Antibody Fv variants against a bacterial HTH crp-type domain-containing protein

The surface this antibody covers is a mostly helical patch on a bacterial HTH crp-type domain-containing protein, with a few loop residues alongside. It is largely polar, mixing arginines with acidic and small side chains. All structures and outcomes here are computed predictions, not measurements, and would have to be confirmed by experiment.

Target sequence: MLLDFSALMSQKTLTCPCRMQVTANLMQDMAQQLLFFNTKVRILAQKRLRDRLKIYLQTLTPDEKDCYSLPYTRTELADFLCVDRSALSRELCRMRDEGILDFSGAKIHLLNPKFLYGWN

Starting Fv: VH: QVQLVQSGAEVKKPGASVKVSCKASGYTLADHYMHWVRQAPGQGLEWMGYISLYYDIIKYNEKFRGKATMTSDTSASTAYMELSSLRSDDTAVYYCARDDPYYESLDYWGQGTTVTVSS VL: DIVMTQSPSTLSASVGDRVTITCKASQDIDTYVAWYQQKPGKAPKLLISDATKLASGVPSRFSGSGSGTEFTLTISSLQPDDFATYFCQQEMGSPRTFGQGTKLEIK

Predicted structure:
């Protein structure tokens, strides 16, 4: 969004009701973008893929207890986590083999809650 | 220049043990998974398991539980696999292979260690 | 265990031929398949990961396809260096399992 920010923040702009609503919407959009980037920085600060996935899952609201529907395809999630799709797939399979989670398509079922909520 | 160099060929009698080493260079051993794969003479490949140092996890193919023991020494950048109570059907080439957790499947393999068990 | 069945077991072909090797899984394994090439006395070499992704340094004449239970490795124009044994491997289940191999020989 490339609105003229200085014009929106002028004294005359801030006193108009319709321009006050545009300013509020802009501030909400900027806050949402800051939250998104903050989350992605936290994820990418993790060296290991499993830890990146842990932080990502912590940002989601589960559908049911310990069940998550991801808004990403496997490819989109891998791109978001900055890893290859095959590496993400292999890590999910290893975690399933270890009893940490199960998965099918875009759904993840957390089998060991300590992975997400426990101290490591 | 990732490289995995394995210990040399071994000839053992039934009932003995052998410890195969796999020295890693060009990367940090703890940052990847290490798999072990065997190949009996004239046969295909058989997965034995993997070890992860950073998660403190060892996953065995159940066929080899009790037969194989996987360990590693981070300070020496070396992974080990020990086979106990050797039998003639343990005669095979044993490979270590690196699992790249970010990009590719088993992308680097050791040259193989031939273990021959004969009376 | 997930069984990986390769066909054919042996394939005779000439330089320049297009060859296809098939691997069938005993259950749905999505795209969790890798392909390896092995020459006599050598360690396996990764060709394809995730059913279709060409590994680093592998010639573009190699390609992979498939999902679910059937997978193919294709060599579009066979070169002298391609005569070897080829293995598929599933990476979805424990234990990880390989196909029995396909030996590609000079006709």
């Amino acid at each position: 969004m490339l609105l003229d920010f200085s014009a929106l923040m002028s004294q005359k702009t801030l006193t108009c009701p319709c321009r006050m609503q545009v300013t509020a919407n802009l501030m909400q959009d900027m806050a949402q973008q800051l939250l998104f980037f903050n989350t992605k920085v936290r994820i990418l600060a993790q060296k290991r893929l499993r830890d990146r996935l842990k932080i990502y899952l912590q940002t989601l609201t589960p559908d049911e207890k310990d069940c998550y529907s991801l808004p990403y395809t496997r490819t989109e999630l891998a791109d978001f986590l900055c890893v290859d799709r095959s590496a993400l797939s292999r890590e999910l399979c290893r975690m399933r083999d270890e009893g940490i989670l199960d998965f099918s398509g875009a759904k993840i079922h957390l089998l060991n809650p300590k992975f997400l909520y426990g101290w490591n | 220049q990732v490289q995995l160099v394995q210990s040399g060929a071994e000839v053992k009698k039934p009932g003995a043990s052998v410890k195969v080493s796999c020295k890693a260079s060009g990367y940090t051993l703890a940052d990847h998974y290490m798999h072990w794969v065997r190949q009996a003479p004239g046969q295909g490949l058989e997965w034995m398991g993997y070890i992860s140092l950073y998660y403190d996890i060892i996953k065995y193919n159940e066929k080899f539980r009790g037969k194989a023991t996987m360990t590693s020494d981070t300070s020496a950048s070396t992974a080990y696999m020990e086979l106990s109570s050797l039998r003639s059907d343990d005669t095979a080439v044993y490979y270590c292979a690196r699992d790249d957790p970010y990009y590719e499947s088993l992308d680097y393999w050791g040259q193989g260690t031939t273990v021959t068990v004969s009376s | 265990d997930i069984v990986m069945t390769q066909s054919p077991s042996t394939l005779s072909a000439s330089v320049g031929d297009r060859v296809t090797i098939t691997c069938k899984a005993s259950q749905d394994i999505d795209t969790y398949v890798a392909w390896y090439q092995q020459k006599p006395g050598k360690a396996p070499k990764l060709l394809i990961s995730d059913a279709t992704k060409l590994a680093s340094g592998v010639p573009s004449r190699f390609s992979g396809s498939g999902s679910g239970t059937e997978f193919t490795l294709t060599i579009s124009s066979l070169q002298p260096d391609d005569f070897a044994t080829y293995f598929c491997q599933q990476e979805m289940g424990s234990p990880r399992t390989f196909g029995q191999g396909t030996k590609l020989e000079i006709k």

Residues are numbered sequentially along each chain, not by an antibody scheme, and binder residues are marked heavy or light. Each variant is built on the running best and compared with it. Initially that is the starting Fv, which has no reliably modelled position on the target.

Heavy D31G, in CDR-H1, is disfavored by the calculation and is dropped. The edit removes a negative charge and loosens the backbone, but neither design can be placed with confidence, so no contact explains the result.

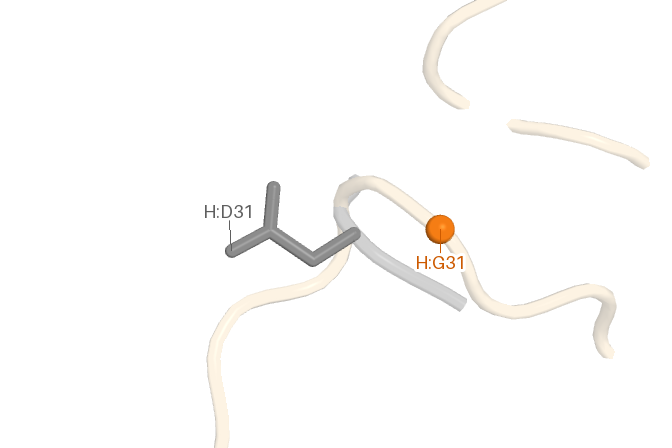
Heavy D31G, with the old side chain in gray and the new residue in orange; target residues, blue in other close-ups, are too distant to be drawn. Each close-up shows one of several predicted models, with close polar atoms joined by dashes; the text follows the consensus of the predictions, so the two can differ.

Heavy Y54F and Y55R in CDR-H2, together with light D30Y in CDR-L1, underperform in silico and are not kept. The set makes the binder more positive, which may suit an arginine-rich surface poorly. With the pose still uncertain, that is only an inference, and no single edit can be blamed.

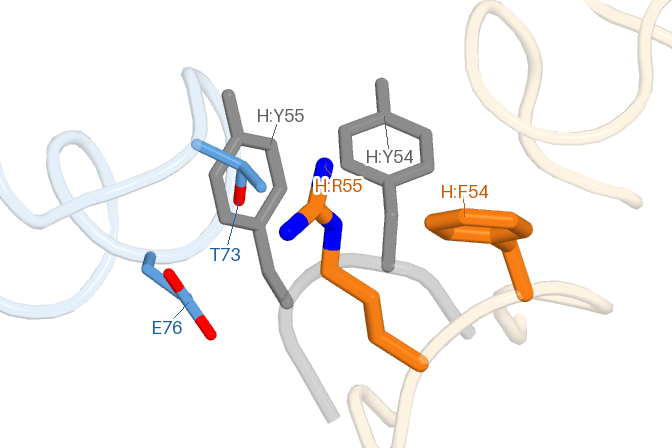
Heavy Y54F and Y55R, shown with target T73 and E76.

With heavy D99F, in CDR-H3, predicted affinity is lower, and the start remains the running best. A bulky aromatic ring replaces a small acid, again with no dependable pose from which to read contacts.

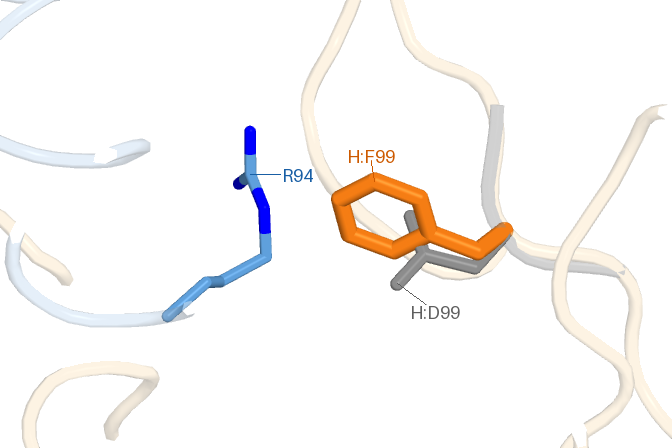
Heavy D99F, shown with target R94.

Light E91D, in CDR-L3, gives a predicted loss and is set aside. The charge is preserved on a side chain one carbon shorter. The binding geometry is unresolved before and after, so the cause is unclear.

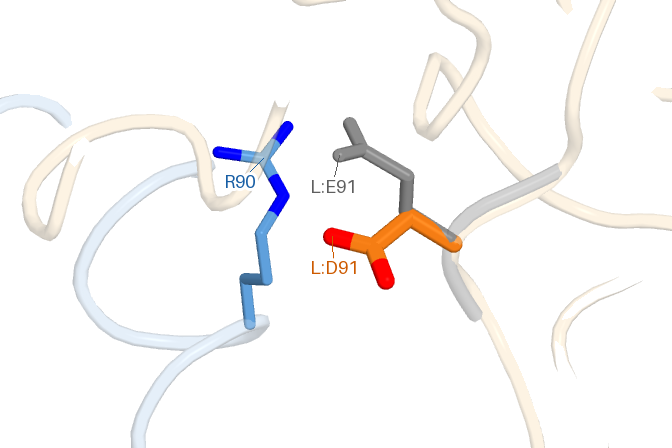
Light E91D, shown with target R90.

Heavy D99E is predicted to boost binding greatly and becomes the running best. The complex now has a well-defined pose, in which heavy E99 forms a salt bridge with target R94. Glutamate carries the same charge as aspartate but reaches farther, which plausibly helps it meet the arginine in this sequence background.

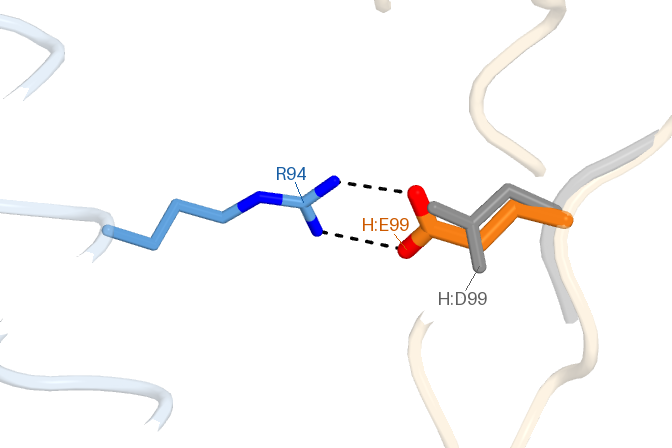
Heavy D99E, shown with target R94.

Heavy Y54N is predicted to diminish binding, so the tyrosine stays. Heavy Y54 lies against target R48 and hydrogen bonds to target R48 and D51, whereas asparagine only grazes target W119 and N120. The salt bridge from heavy D31 to target R48 also disappears, as do the packing of heavy Y50 against target E98 and the hydrogen bond from heavy K59 to the target D97 backbone. New contacts from heavy Y33 and Y55 apparently fail to compensate.

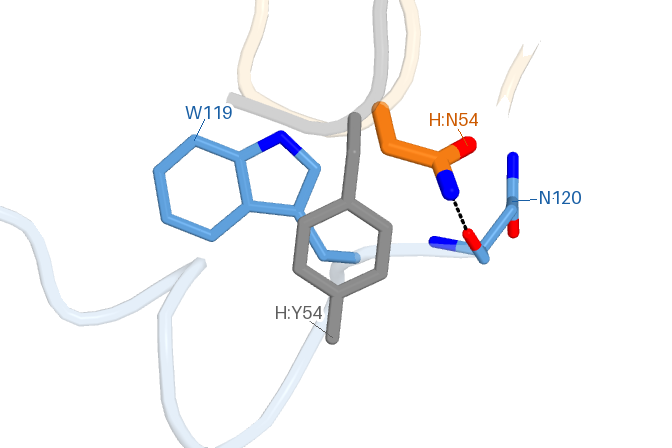
Heavy Y54N, shown with target W119 and N120.

Light Y32M, in CDR-L1, outperforms the running best in silico and is carried forward. The tyrosine rests on target S86, S89 and R90 and hydrogen bonds to the backbone of S86 and R90. Methionine gives up those bonds and settles against target S89, R90 and C93. Elsewhere, heavy Y33 gains a hydrogen bond to target R94, heavy Y102 meets target D84, and the heavy Y103 backbone bonds to target R90. A flexible nonpolar side chain may fit this helix better than a rigid ring, letting the heavy loops draw in.

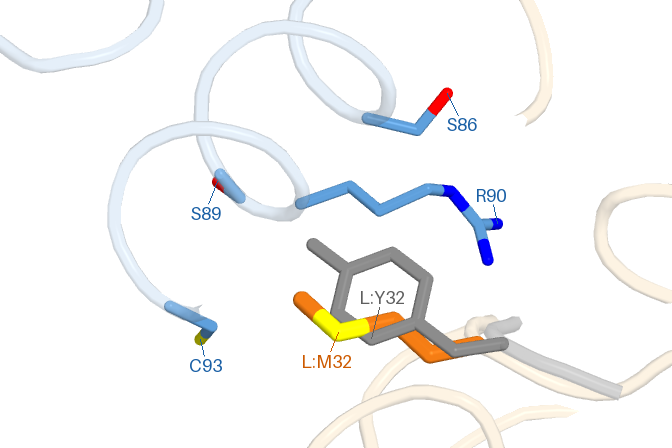
Light Y32M, shown with target S86, S89, R90 and C93.

Heavy Y50G, in CDR-H2, is disfavored by the calculation, and the edit is discarded. The tyrosine packs against target R94 and E98 and hydrogen bonds to the latter, while glycine makes no lasting contact. Light E91 picks up packing with target R90, but this seems a poor exchange for a ring that supplies both surface and a polar partner.

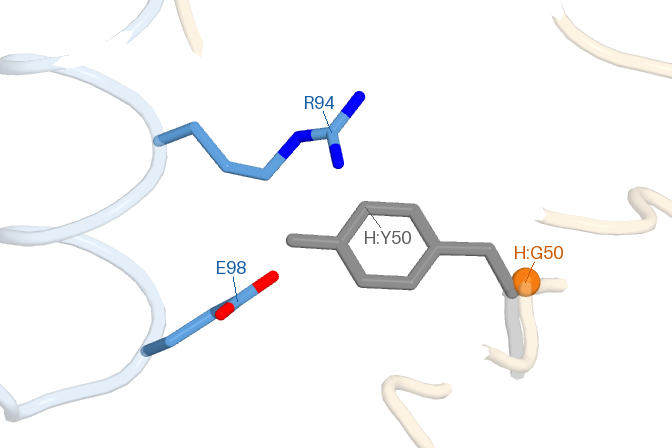
Heavy Y50G, shown with target R94 and E98.

Heavy E104Q, light E91I and light S94A together give a predicted gain, and all three enter the running best. In CDR-H3, heavy E104 forms a salt bridge with target R94 but also sits near the negative charge of target E91. Glutamine loses both the bridge and the repulsion while still lying against R94. Light I91 gives up the glutamate's salt bridge to target R90 and hardly reaches that residue, which now hydrogen bonds to the heavy Y102 backbone. Light A94 keeps the serine's backbone hydrogen bond to target D97. Relief of repulsion, or a lower cost of burying charge, may outweigh the lost bridges, though the edits' contributions cannot be separated.

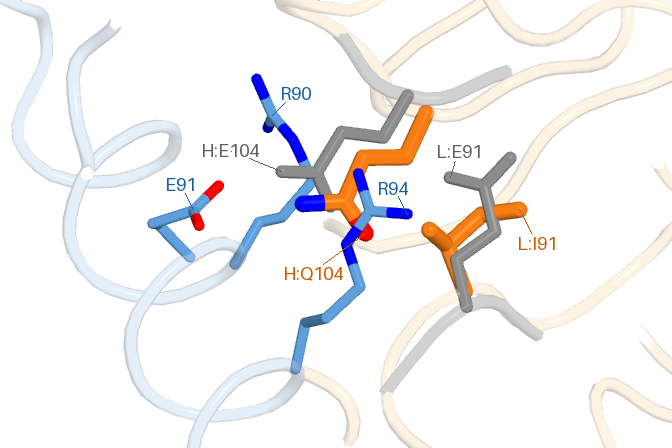
Heavy E104Q and light E91I, shown with target R90, E91 and R94.

For heavy Y50L, Y55N and Y103I combined, predicted affinity is far lower, and none is kept. In the running best, heavy Y50 engages target R94 and E98, heavy Y55 leans on target R50, and the heavy Y103 backbone bonds to target R90. The variant can no longer be placed reliably. Losing the ring at heavy 50 probably contributes, given the glycine result, but the other edits may matter too.

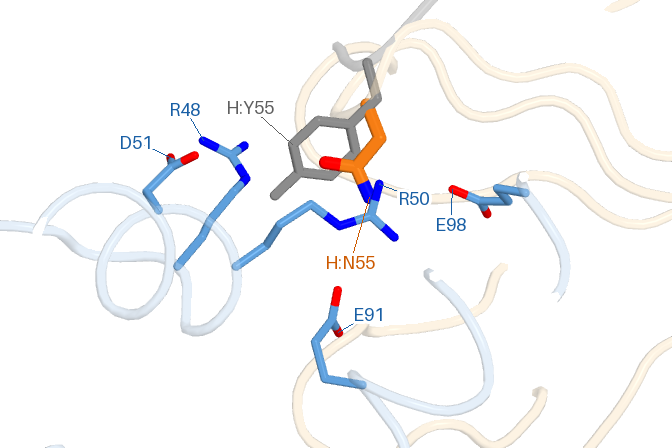
Heavy Y55N, shown with target R48, R50, D51, E91 and E98.

Heavy Y102G, in CDR-H3, leaves predicted affinity about the same and is not adopted. The tyrosine covers target V83, D84 and A87 and hydrogen bonds to D84. Glycine retains only the backbone bond to target R90, and the hydrogen bonds from heavy Y54 to target R48 and heavy Y103 to target R90 also go. The contacts do not explain why this costs so little, a reminder that a well-connected side chain can be dispensable.

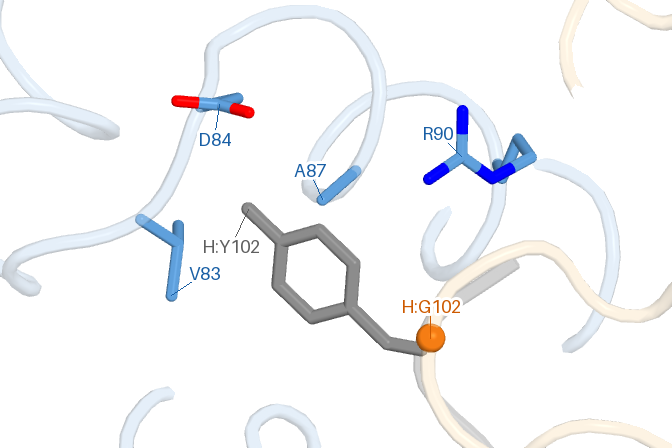
Heavy Y102G, shown with target V83, D84, A87 and R90.

Heavy E99D, a return to the starting residue, is roughly neutral in silico, so the running best keeps glutamate. Aspartate now makes the same salt bridge with target R94, and heavy Q104 gains packing against target R90 and a hydrogen bond to its backbone. The large effect of heavy D99E therefore appears to depend on context. Perhaps the edits adopted since then steady the pose enough for either acid to serve.

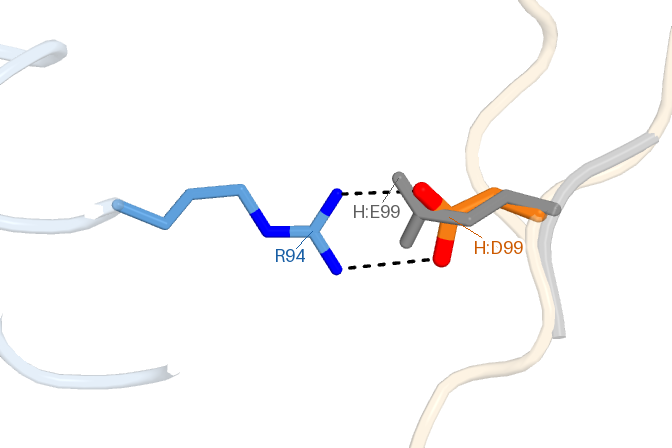
Heavy E99D, shown with target R94.

Heavy Y55H and I57V with light D50N, in CDR-L2, produce no appreciable predicted change, and the running best stands. Histidine still rests on target R50 and valine on target E98, although heavy Y33 and Y50 lose their packing against E98. Light N50 keeps the hydrogen bond to target S86 and replaces the salt bridge to target R90 with a hydrogen bond. Each new residue preserves much of the old role, which may explain the tolerance.

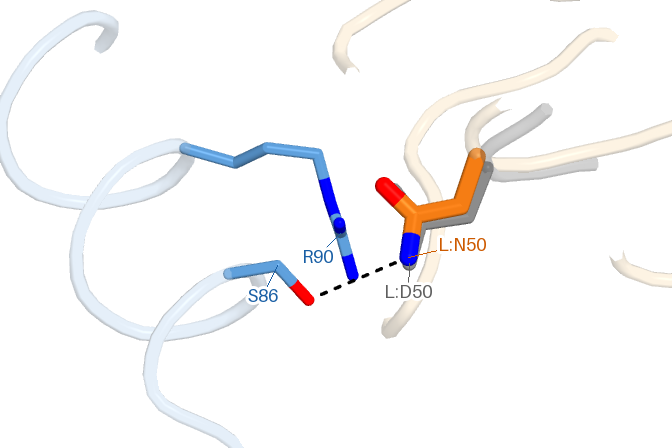
Light D50N, shown with target S86 and R90.

Heavy Y102E and Q104R with light G93P are strongly disfavored by the calculation and are left out. Beforehand, heavy Y102 sits on target V83, D84 and A87, heavy Q104 lies against target R94, and light G93 just brushes target D97. Afterward, no trustworthy pose remains. The edits would put an acid near target D84 and an arginine near target R94, while proline restricts the CDR-L3 backbone. Any of these could be responsible.

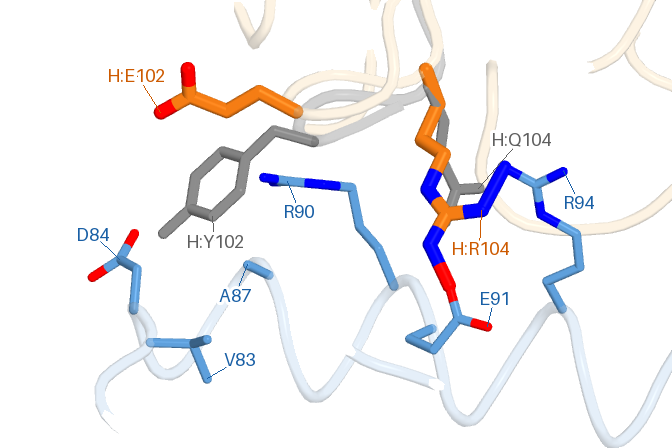
Heavy Y102E and Q104R, shown with target V83, D84, A87, R90, E91 and R94.

The best design overall carries heavy D99E and E104Q and light Y32M, E91I and S94A. Its predicted affinity is far higher than that of the start, and its interface is modelled with confidence.

Final Fv: VH: QVQLVQSGAEVKKPGASVKVSCKASGYTLADHYMHWVRQAPGQGLEWMGYISLYYDIIKYNEKFRGKATMTSDTSASTAYMELSSLRSDDTAVYYCAREDPYYQSLDYWGQGTTVTVSS VL: DIVMTQSPSTLSASVGDRVTITCKASQDIDTMVAWYQQKPGKAPKLLISDATKLASGVPSRFSGSGSGTEFTLTISSLQPDDFATYFCQQIMGAPRTFGQGTKLEIK

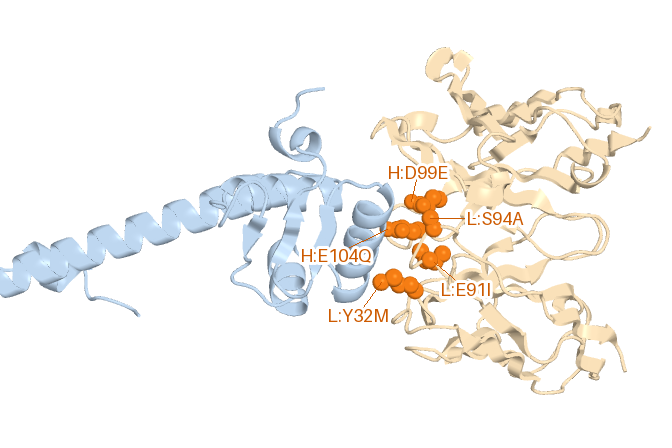
The whole final complex, with the target in pale blue, the binder in pale orange and the side chains that differ from the start as orange spheres.

The predictions favor a binder organized around target R90, R94 and E98. Target R94 is best met by an acid at heavy 99, with glutamate the safer choice and aspartate comparable once the other adopted edits are present. Tyrosine is preferred at heavy 50, against target R94 and E98, and at heavy 54, against target R48 and D51. At light 32, methionine is favored over tyrosine for the surface formed by target S89, R90 and C93. Around this core, heavy D31 and light D30 pair with target R48 and R85 respectively, heavy Y33 bonds to target R50 and E98, and a polar side chain at light 50 meets target S86 and R90.

Not every nearby arginine calls for an acid, since neutral residues at heavy 104 and light 91 are favored as a set with light A94. The calculations argue against stripping the rings from heavy 50 and 54 or the acids from heavy 31 and 99. On the weaker evidence of combined edits, they also discourage placing like charges beside target D84 and R94, or proline at light 93.